# Nanobody variants against a Burkholderiales thioesterase superfamily protein

Target, a thioesterase superfamily protein from Burkholderiales (possibly one domain of it): MHEFSGGWFWRMHRGELPPPPVSLLLKQRIVRIDLERGELDADFEADASFANPAGHVQGGMLAAMLDALTASVVDATLQAGERVASLSLNVSFLKAAQVGPIQGRAHLVRKGRTVAHAGAELVQGDIAVASATAVCMVVPQAGR

Starting nanobody, numbered sequentially along the chain: EVQLVESGGGLVQAGGSLRLSCVASGITIANDPMAWYRQPPGNERDWVATILGDNTAYADSVKGRFTVSRDNAKNTLYLQMNSLEPEDTATYYCWDYVREIWGQGTLVTVSS

Predicted starting complex, target first:
Amino acid sequence: MHEFSGGWFWRMHRGELPPPPVSLLLKQRIVRIDLERGELDADFEADASFANPAGHVQGGMLAAMLDALTASVVDATLQAGERVASLSLNVSFLKAAQVGPIQGRAHLVRKGRTVAHAGAELVQGDIAVASATAVCMVVPQAGR
Amino acid sequence: EVQLVESGGGLVQAGGSLRLSCVASGITIANDPMAWYRQPPGNERDWVATILGDNTAYADSVKGRFTVSRDNAKNTLYLQMNSLEPEDTATYYCWDYVREIWGQGTLVTVSS
């Protein structure tokens, strides 16, 4: 028997729960999960409406992708009745990102009982465009 | 007065098609994320589909058979249901994420 009935991540991944609407905006698609290594990869697409005045993807939109990545890799490790809450996200903008496809990679740095640390980076055409570190809290799911 | 009103449900044979409508009044839904849910008899509501602008997502059980769309001029959300199966029998509800309101539901019964 496989124990893939964890937190919200797996239920969303199995198509049992809706993705957050922000995932639709970012066109987020999970492409690889390796929990033994604590890794998760996702694709995104930056729409033309994400452009700043210079025509490059606005940094806040890259930060949203990085937040989704770090939260997702933590959420993939959670049990039913748990959810992830981001406490901090530190972003470095490395190169200008273009409108269009963006690849993301996330990894766990450390997972404790109540606090997790994760990192992520965004890549376009083999060039890292942004990276982040995150601290997340494991909290009970909001009940009714 | 703000409300969502579903229509288009009914009895259909397995393999058939139906199109559901959800008409909004008292609000404009054009920029809101919207969803369809369904409640099979005696069960909890299950997510079916979500739409935000031109972006859509579907539950695995309906992928390839159901299509969510909207007509902003008519302030209406649609669910096209093809290749219906008995397991699709449920009351179907529309949901507005921003307003957090449900419609009254429309019953779909799929017979063998």

All structures and binding effects described here are computed, not measured.

## A30S

Q: Might the A30S variant be expected to bind the target more poorly than the starting design?

A: No; binding should be similar. The swap adds a hydroxyl to a small side chain in the binder's CDR1 loop. Neither version can be placed reliably on the target, so there are no contacts to compare. The starting design remains the reference, the best design so far and the one on which each variant is built.

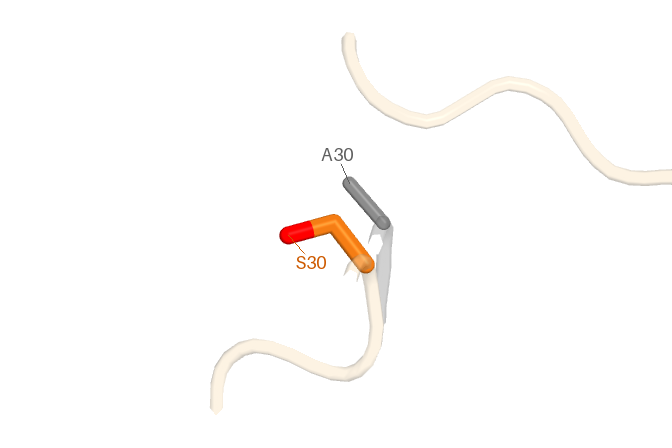
A30S, with no target residue near enough to draw; in close-ups the old side chain is gray, the new one orange and target residues blue. The close-ups each come from a single predicted structure, whose polar contacts are dashed; the text follows the consensus of the predictions, so the two can differ.

## Y97G

Q: Is Y97G predicted to be deleterious to binding of the target?

A: Yes, deleterious. The swap strips an aromatic side chain from CDR3 and makes the backbone more flexible. Either change could hurt, but the binding position is uncertain both before and after, so no lost contact can be named. The reference keeps Y97.

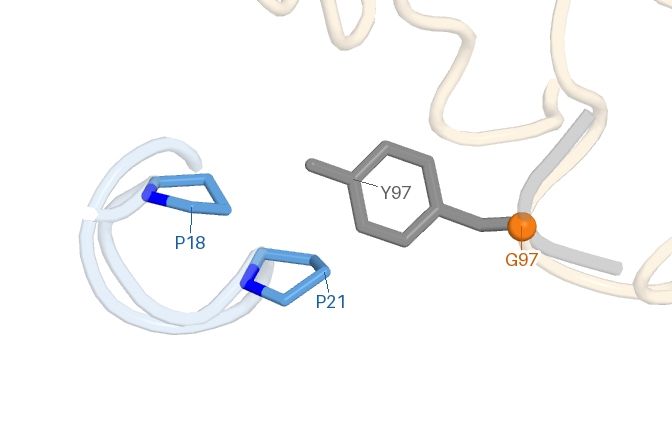
Y97G, shown with target residues P18 and P21.

## N55L

Q: Does N55L reduce the binder's predicted affinity for the target?

A: Yes, it reduces it. In CDR2, a polar amide gives way to a hydrophobic side chain of similar size. Leucine generally pays off where it can be buried, but neither design docks clearly enough to show its surroundings. The swap is dropped.

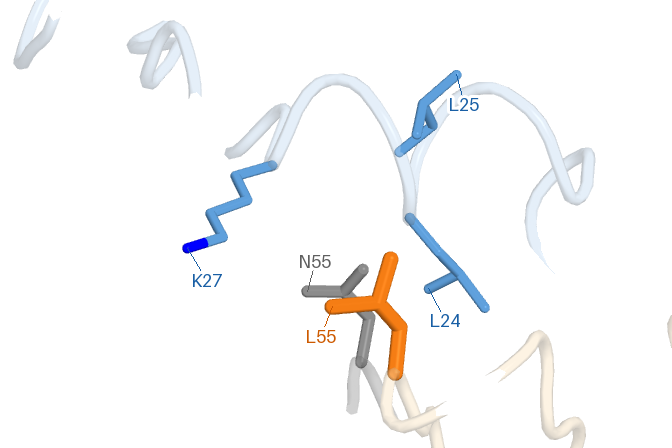
N55L, shown with target residues L24, L25 and K27.

## L52R + N55K + A57V

Q: Is L52R + N55K + A57V a predicted upgrade over the reference for binding?

A: No, it's a downgrade. CDR2 gains two long, positively charged side chains, one at the expense of a leucine, and a branched valine replaces a small alanine. The binder still has no well-defined place on the target, and the loss cannot be assigned to any one swap. None is kept.

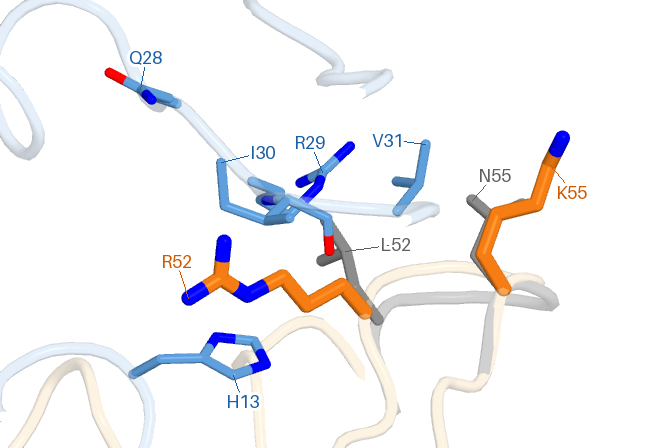
L52R and N55K, with the old binder laid onto the new pose, near target residues H13, Q28, R29, I30 and V31.

## N55Y + T56I + Y97W

Q: Is N55Y + T56I + Y97W expected to strengthen how the binder holds onto the target?

A: No, predicted binding gets weaker. Two small polar residues in CDR2 become larger and more hydrophobic, and the aromatic side chain in CDR3 grows. Extra surface helps only if it fits something, and the models show no dependable fit before or after. The reference is unchanged.

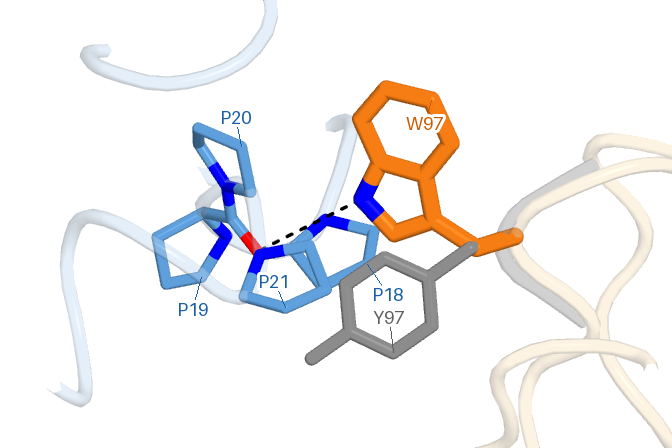
Y97W, with the old binder laid onto the new pose, near target residues P18, P19, P20 and P21.

## N55H + T56F + A57L

Q: Does N55H + T56F + A57L weaken predicted binding?

A: Yes, it does. Three consecutive CDR2 residues become bulkier, two of them gaining rings. The docking stays ambiguous, so contacts cannot explain the decline or separate the swaps. The starting design is still the reference.

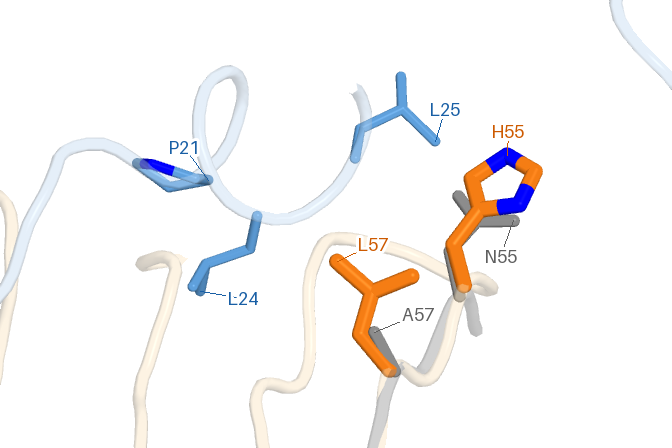
A57L and N55H, with the old binder laid onto the new pose, near target residues P21, L24 and L25.

## I51T + N55E + T56M

Q: Might the I51T + N55E + T56M variant be expected to bind the target more poorly?

A: No; it should bind better. Where the starting design has no settled position, this variant has one. In CDR2, the binder's E55 lies against target L24 and K27 and forms a salt bridge with K27. Its T51 and M56 only graze L24, which sits in a target helix.

Glutamate suits this spot because its carbon chain can rest on a leucine while its negative tip pairs with a lysine. That pairing may help fix the binder's orientation, although no swap here is tested alone and the credit belongs to the set. This variant becomes the reference.

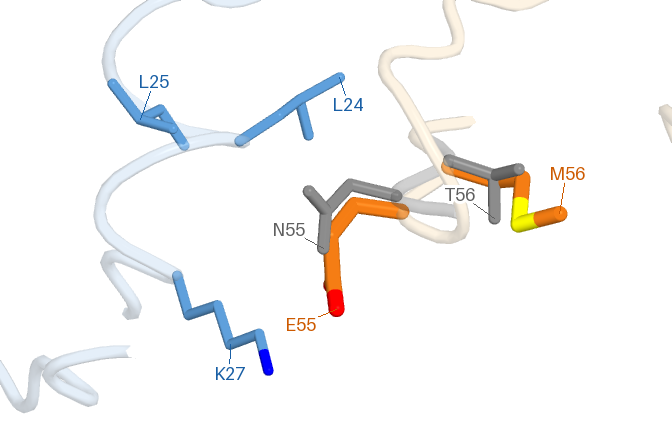
N55E and T56M, shown with target residues L24, L25 and K27.

## L52V + E55I + Y97E

Q: Is L52V + E55I + Y97E predicted to be deleterious to binding of the target?

A: Yes, strongly deleterious. In the reference, the binder's L52 rests on target L24, E55 pairs with target K27, and Y97 lies against target P21. The variant loses its defined position altogether.

Each swap offers a plausible cause. Valine has less reach than leucine, isoleucine cannot form a salt bridge, and glutamate puts a charge where a ring met a nonpolar proline. Their shares are unknown, and all are discarded.

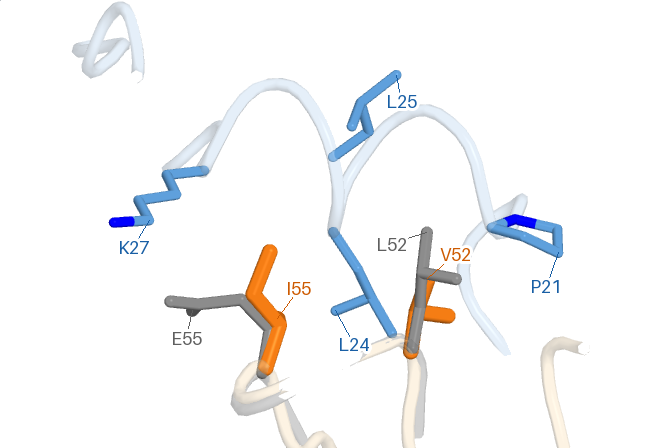
L52V and E55I, with the variant laid onto the earlier design's pose, near target residues P21, L24, L25 and K27.

## E100R

Q: Does E100R reduce the binder's predicted affinity for the target?

A: No, it raises it. This CDR3 swap turns a negative charge positive, yet neither side chain touches the target consistently, so direct contacts do not explain the gain. An effect on the loop's shape or the binder's overall charge is possible. R100 joins the reference.

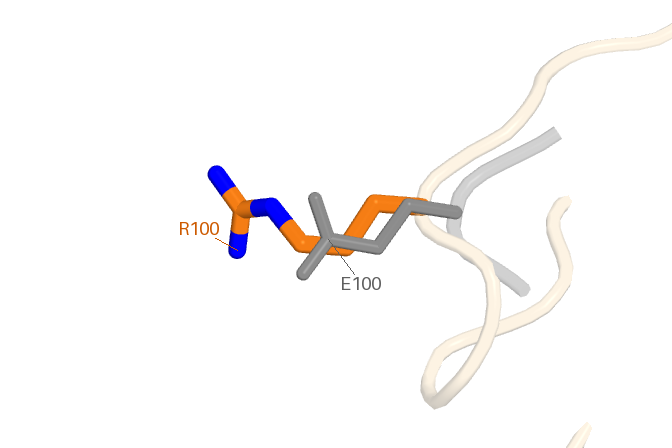
E100R, with no target residue near enough to draw.

## P33S

Q: Is P33S a predicted upgrade over the reference for binding?

A: No, it's a large downgrade. The binder's P33, in CDR1, sits against target P21, and with serine the complex no longer takes a reliable shape. Proline supplies both a nonpolar ring and a constrained backbone. Serine offers neither, so the loss may reflect poorer packing, a looser loop or both. P33 stays.

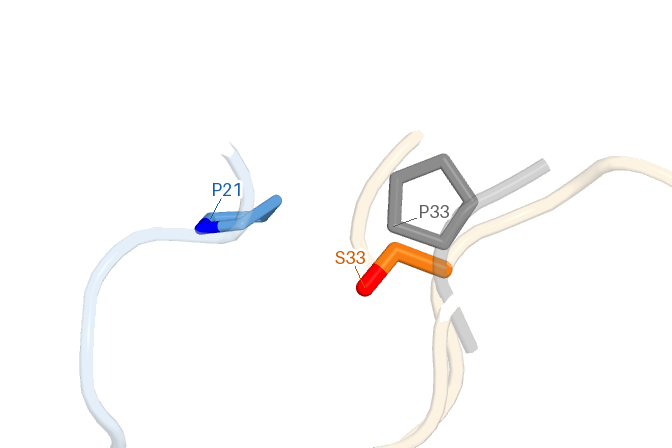
P33S, shown with target residue P21.

## T51G + A57I + Y97N

Q: Is T51G + A57I + Y97N expected to strengthen how the binder holds onto the target?

A: No, predicted binding gets much weaker. Before the swaps, the binder's T51 brushes target L24, A57 fits against target P19, and Y97 meets target P21. Afterward, no placement can be trusted.

Glycine may loosen CDR2, isoleucine may crowd P19, and asparagine lacks the broad ring that tyrosine presents to P21. Any of these could contribute, and the reference takes none of them.

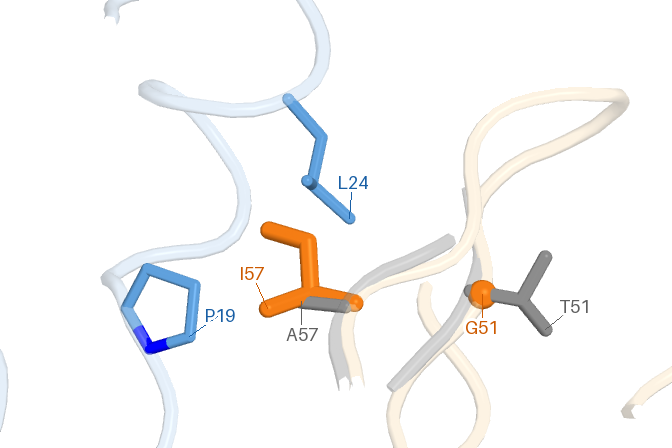
A57I and T51G, with the variant laid onto the earlier design's pose, near target residues P19 and L24.

## Y97D

Q: Does Y97D weaken predicted binding?

A: Yes, severely. The binder's Y97 rests on target P21, and replacing it alone is enough to leave the docking unresolved. Aromatic rings pack well on proline, whereas aspartate is short, charged and costly to remove from water. Loss of that packing is a likely cause, in line with the decline seen for Y97G. The reference retains tyrosine.

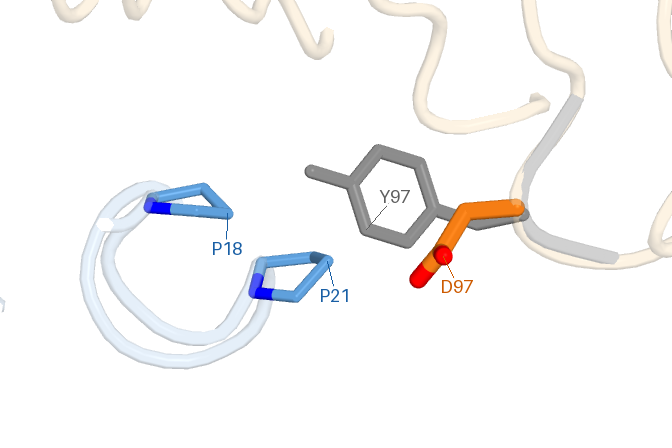
Y97D, with the variant laid onto the earlier design's pose, near target residues P18 and P21.

## L52P

Q: Might the L52P variant be expected to bind the target more poorly?

A: Yes, far poorer binding is expected. In the current reference, the binder's L52 nestles against L24 and L25 on the target helix. With proline, the binder has no clear seat. Proline is also nonpolar, but it reaches less far and restricts the backbone, so it probably gives up the leucine contacts and may distort CDR2. L52 is kept.

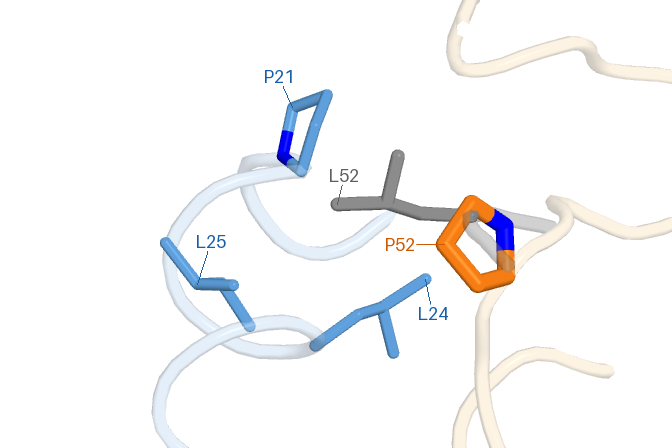
L52P, with the variant laid onto the earlier design's pose, near target residues P21, L24 and L25.

## A57N

Q: Is A57N predicted to be deleterious to binding of the target?

A: Yes, highly deleterious. The methyl group of the binder's A57 meets P19 in a target loop, and with asparagine the binding arrangement becomes uncertain. The site may simply have little room. That reading fits the poorer variants carrying valine, leucine or isoleucine here, though each also carries other swaps. Asparagine's polarity could add to the cost, and A57 remains.

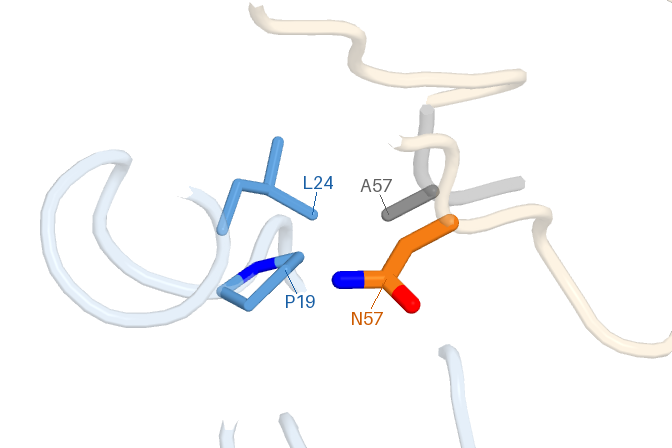
A57N, shown with target residues P19 and L24.

## G53L + E55P + R99N

Q: Does G53L + E55P + R99N reduce the binder's predicted affinity for the target?

A: Yes, it reduces it sharply. The binder's G53 in CDR2 and R99 in CDR3 make no lasting contact with the target, while E55 lies on target L24 and K27. The variant cannot be positioned with confidence.

Proline removes the charge that pairs with K27. Adding it while also replacing a nearby glycine may reshape CDR2 as well. The effects cannot be separated from each other or from R99N, and the reference stands.

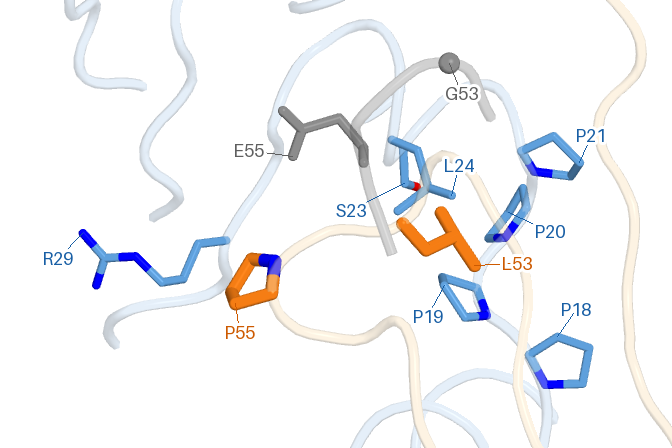
E55P and G53L, with the variant laid onto the earlier design's pose, near target residues P18, P19, P20, P21, S23, L24 and R29.

## T50V

Q: Is T50V a predicted upgrade over the reference for binding?

A: Yes, it's a large upgrade. The binder's T50, in CDR2, makes only glancing contact with target P18 and L24, whereas V50 packs against both. The framework residue W47 also gains a hydrogen bond to the backbone of target G15.

Valine has nearly the shape of threonine, with a methyl in place of the hydroxyl. That suits nonpolar neighbors and probably lets the binder settle more snugly, which could account for the new hydrogen bond. This variant becomes the reference.

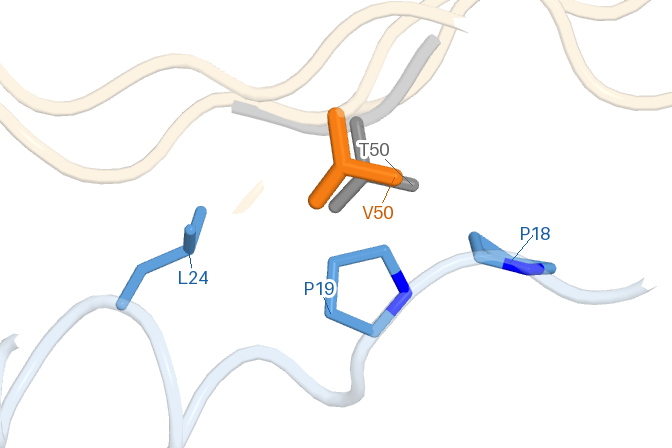
T50V, shown with target residues P18, P19 and L24.

## Y97F

Q: Is Y97F expected to strengthen how the binder holds onto the target?

A: No, predicted binding gets weaker. The binder's F97 lies against target P21 just as Y97 does, so the contacts leave the loss unexplained. Only the hydroxyl is missing, which suggests that it contributes something beyond ring packing, although no hydrogen bond from it to the target is seen. The reference keeps Y97.

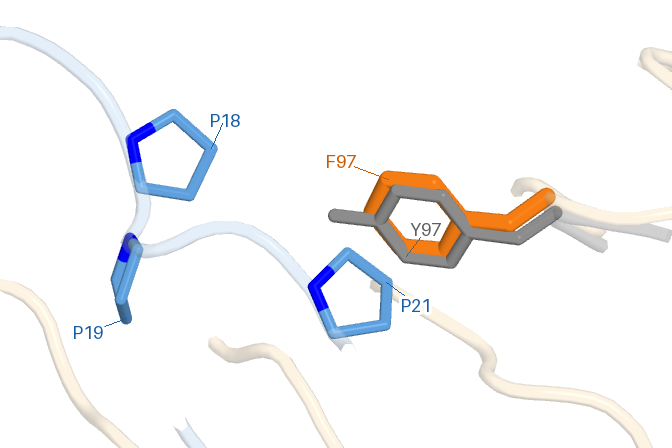
Y97F, shown with target residues P18, P19 and P21.

## The resulting design

The best design overall carries T50V + I51T + N55E + T56M + E100R. It is predicted to bind far better than the starting nanobody, and its modelled interface is moderately confident.

Final sequence: EVQLVESGGGLVQAGGSLRLSCVASGITIANDPMAWYRQPPGNERDWVAVTLGDEMAYADSVKGRFTVSRDNAKNTLYLQMNSLEPEDTATYYCWDYVRRIWGQGTLVTVSS

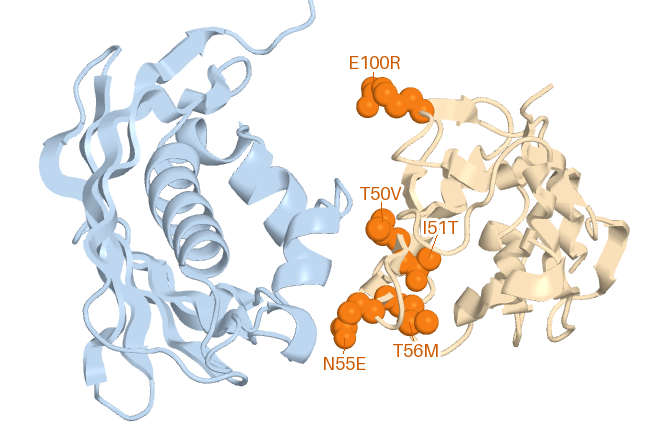
The whole final complex, with the target pale blue, the binder pale orange and the side chains that differ from the start as orange spheres.

## What this target wants from a binder

The predictions favor close nonpolar packing on the target's proline-rich loop and adjoining helix. On the binder, that means valine at 50 against target P18 and L24, leucine at 52 against L24 and L25, and a small alanine at 57 against P19. Binder P33 and Y97 both meet target P21, with tyrosine preferred even to phenylalanine.

Polar contacts complete the modelled site. Binder E55 forms a salt bridge with target K27, and W47 hydrogen-bonds to the G15 backbone while lying along L17, P18 and P19. W47 is never varied, and E55 is supported only as part of a set with T51 and M56. Arginine is favored over glutamate at 100 despite making no steady contact.

The predictions argue against a hydroxyl at binder position 50, proline at 52, larger side chains at 57, serine at 33, and small or acidic replacements for Y97. They also favor keeping the negative charge at 55, since every variant that gives it up fares much worse, though always alongside other swaps.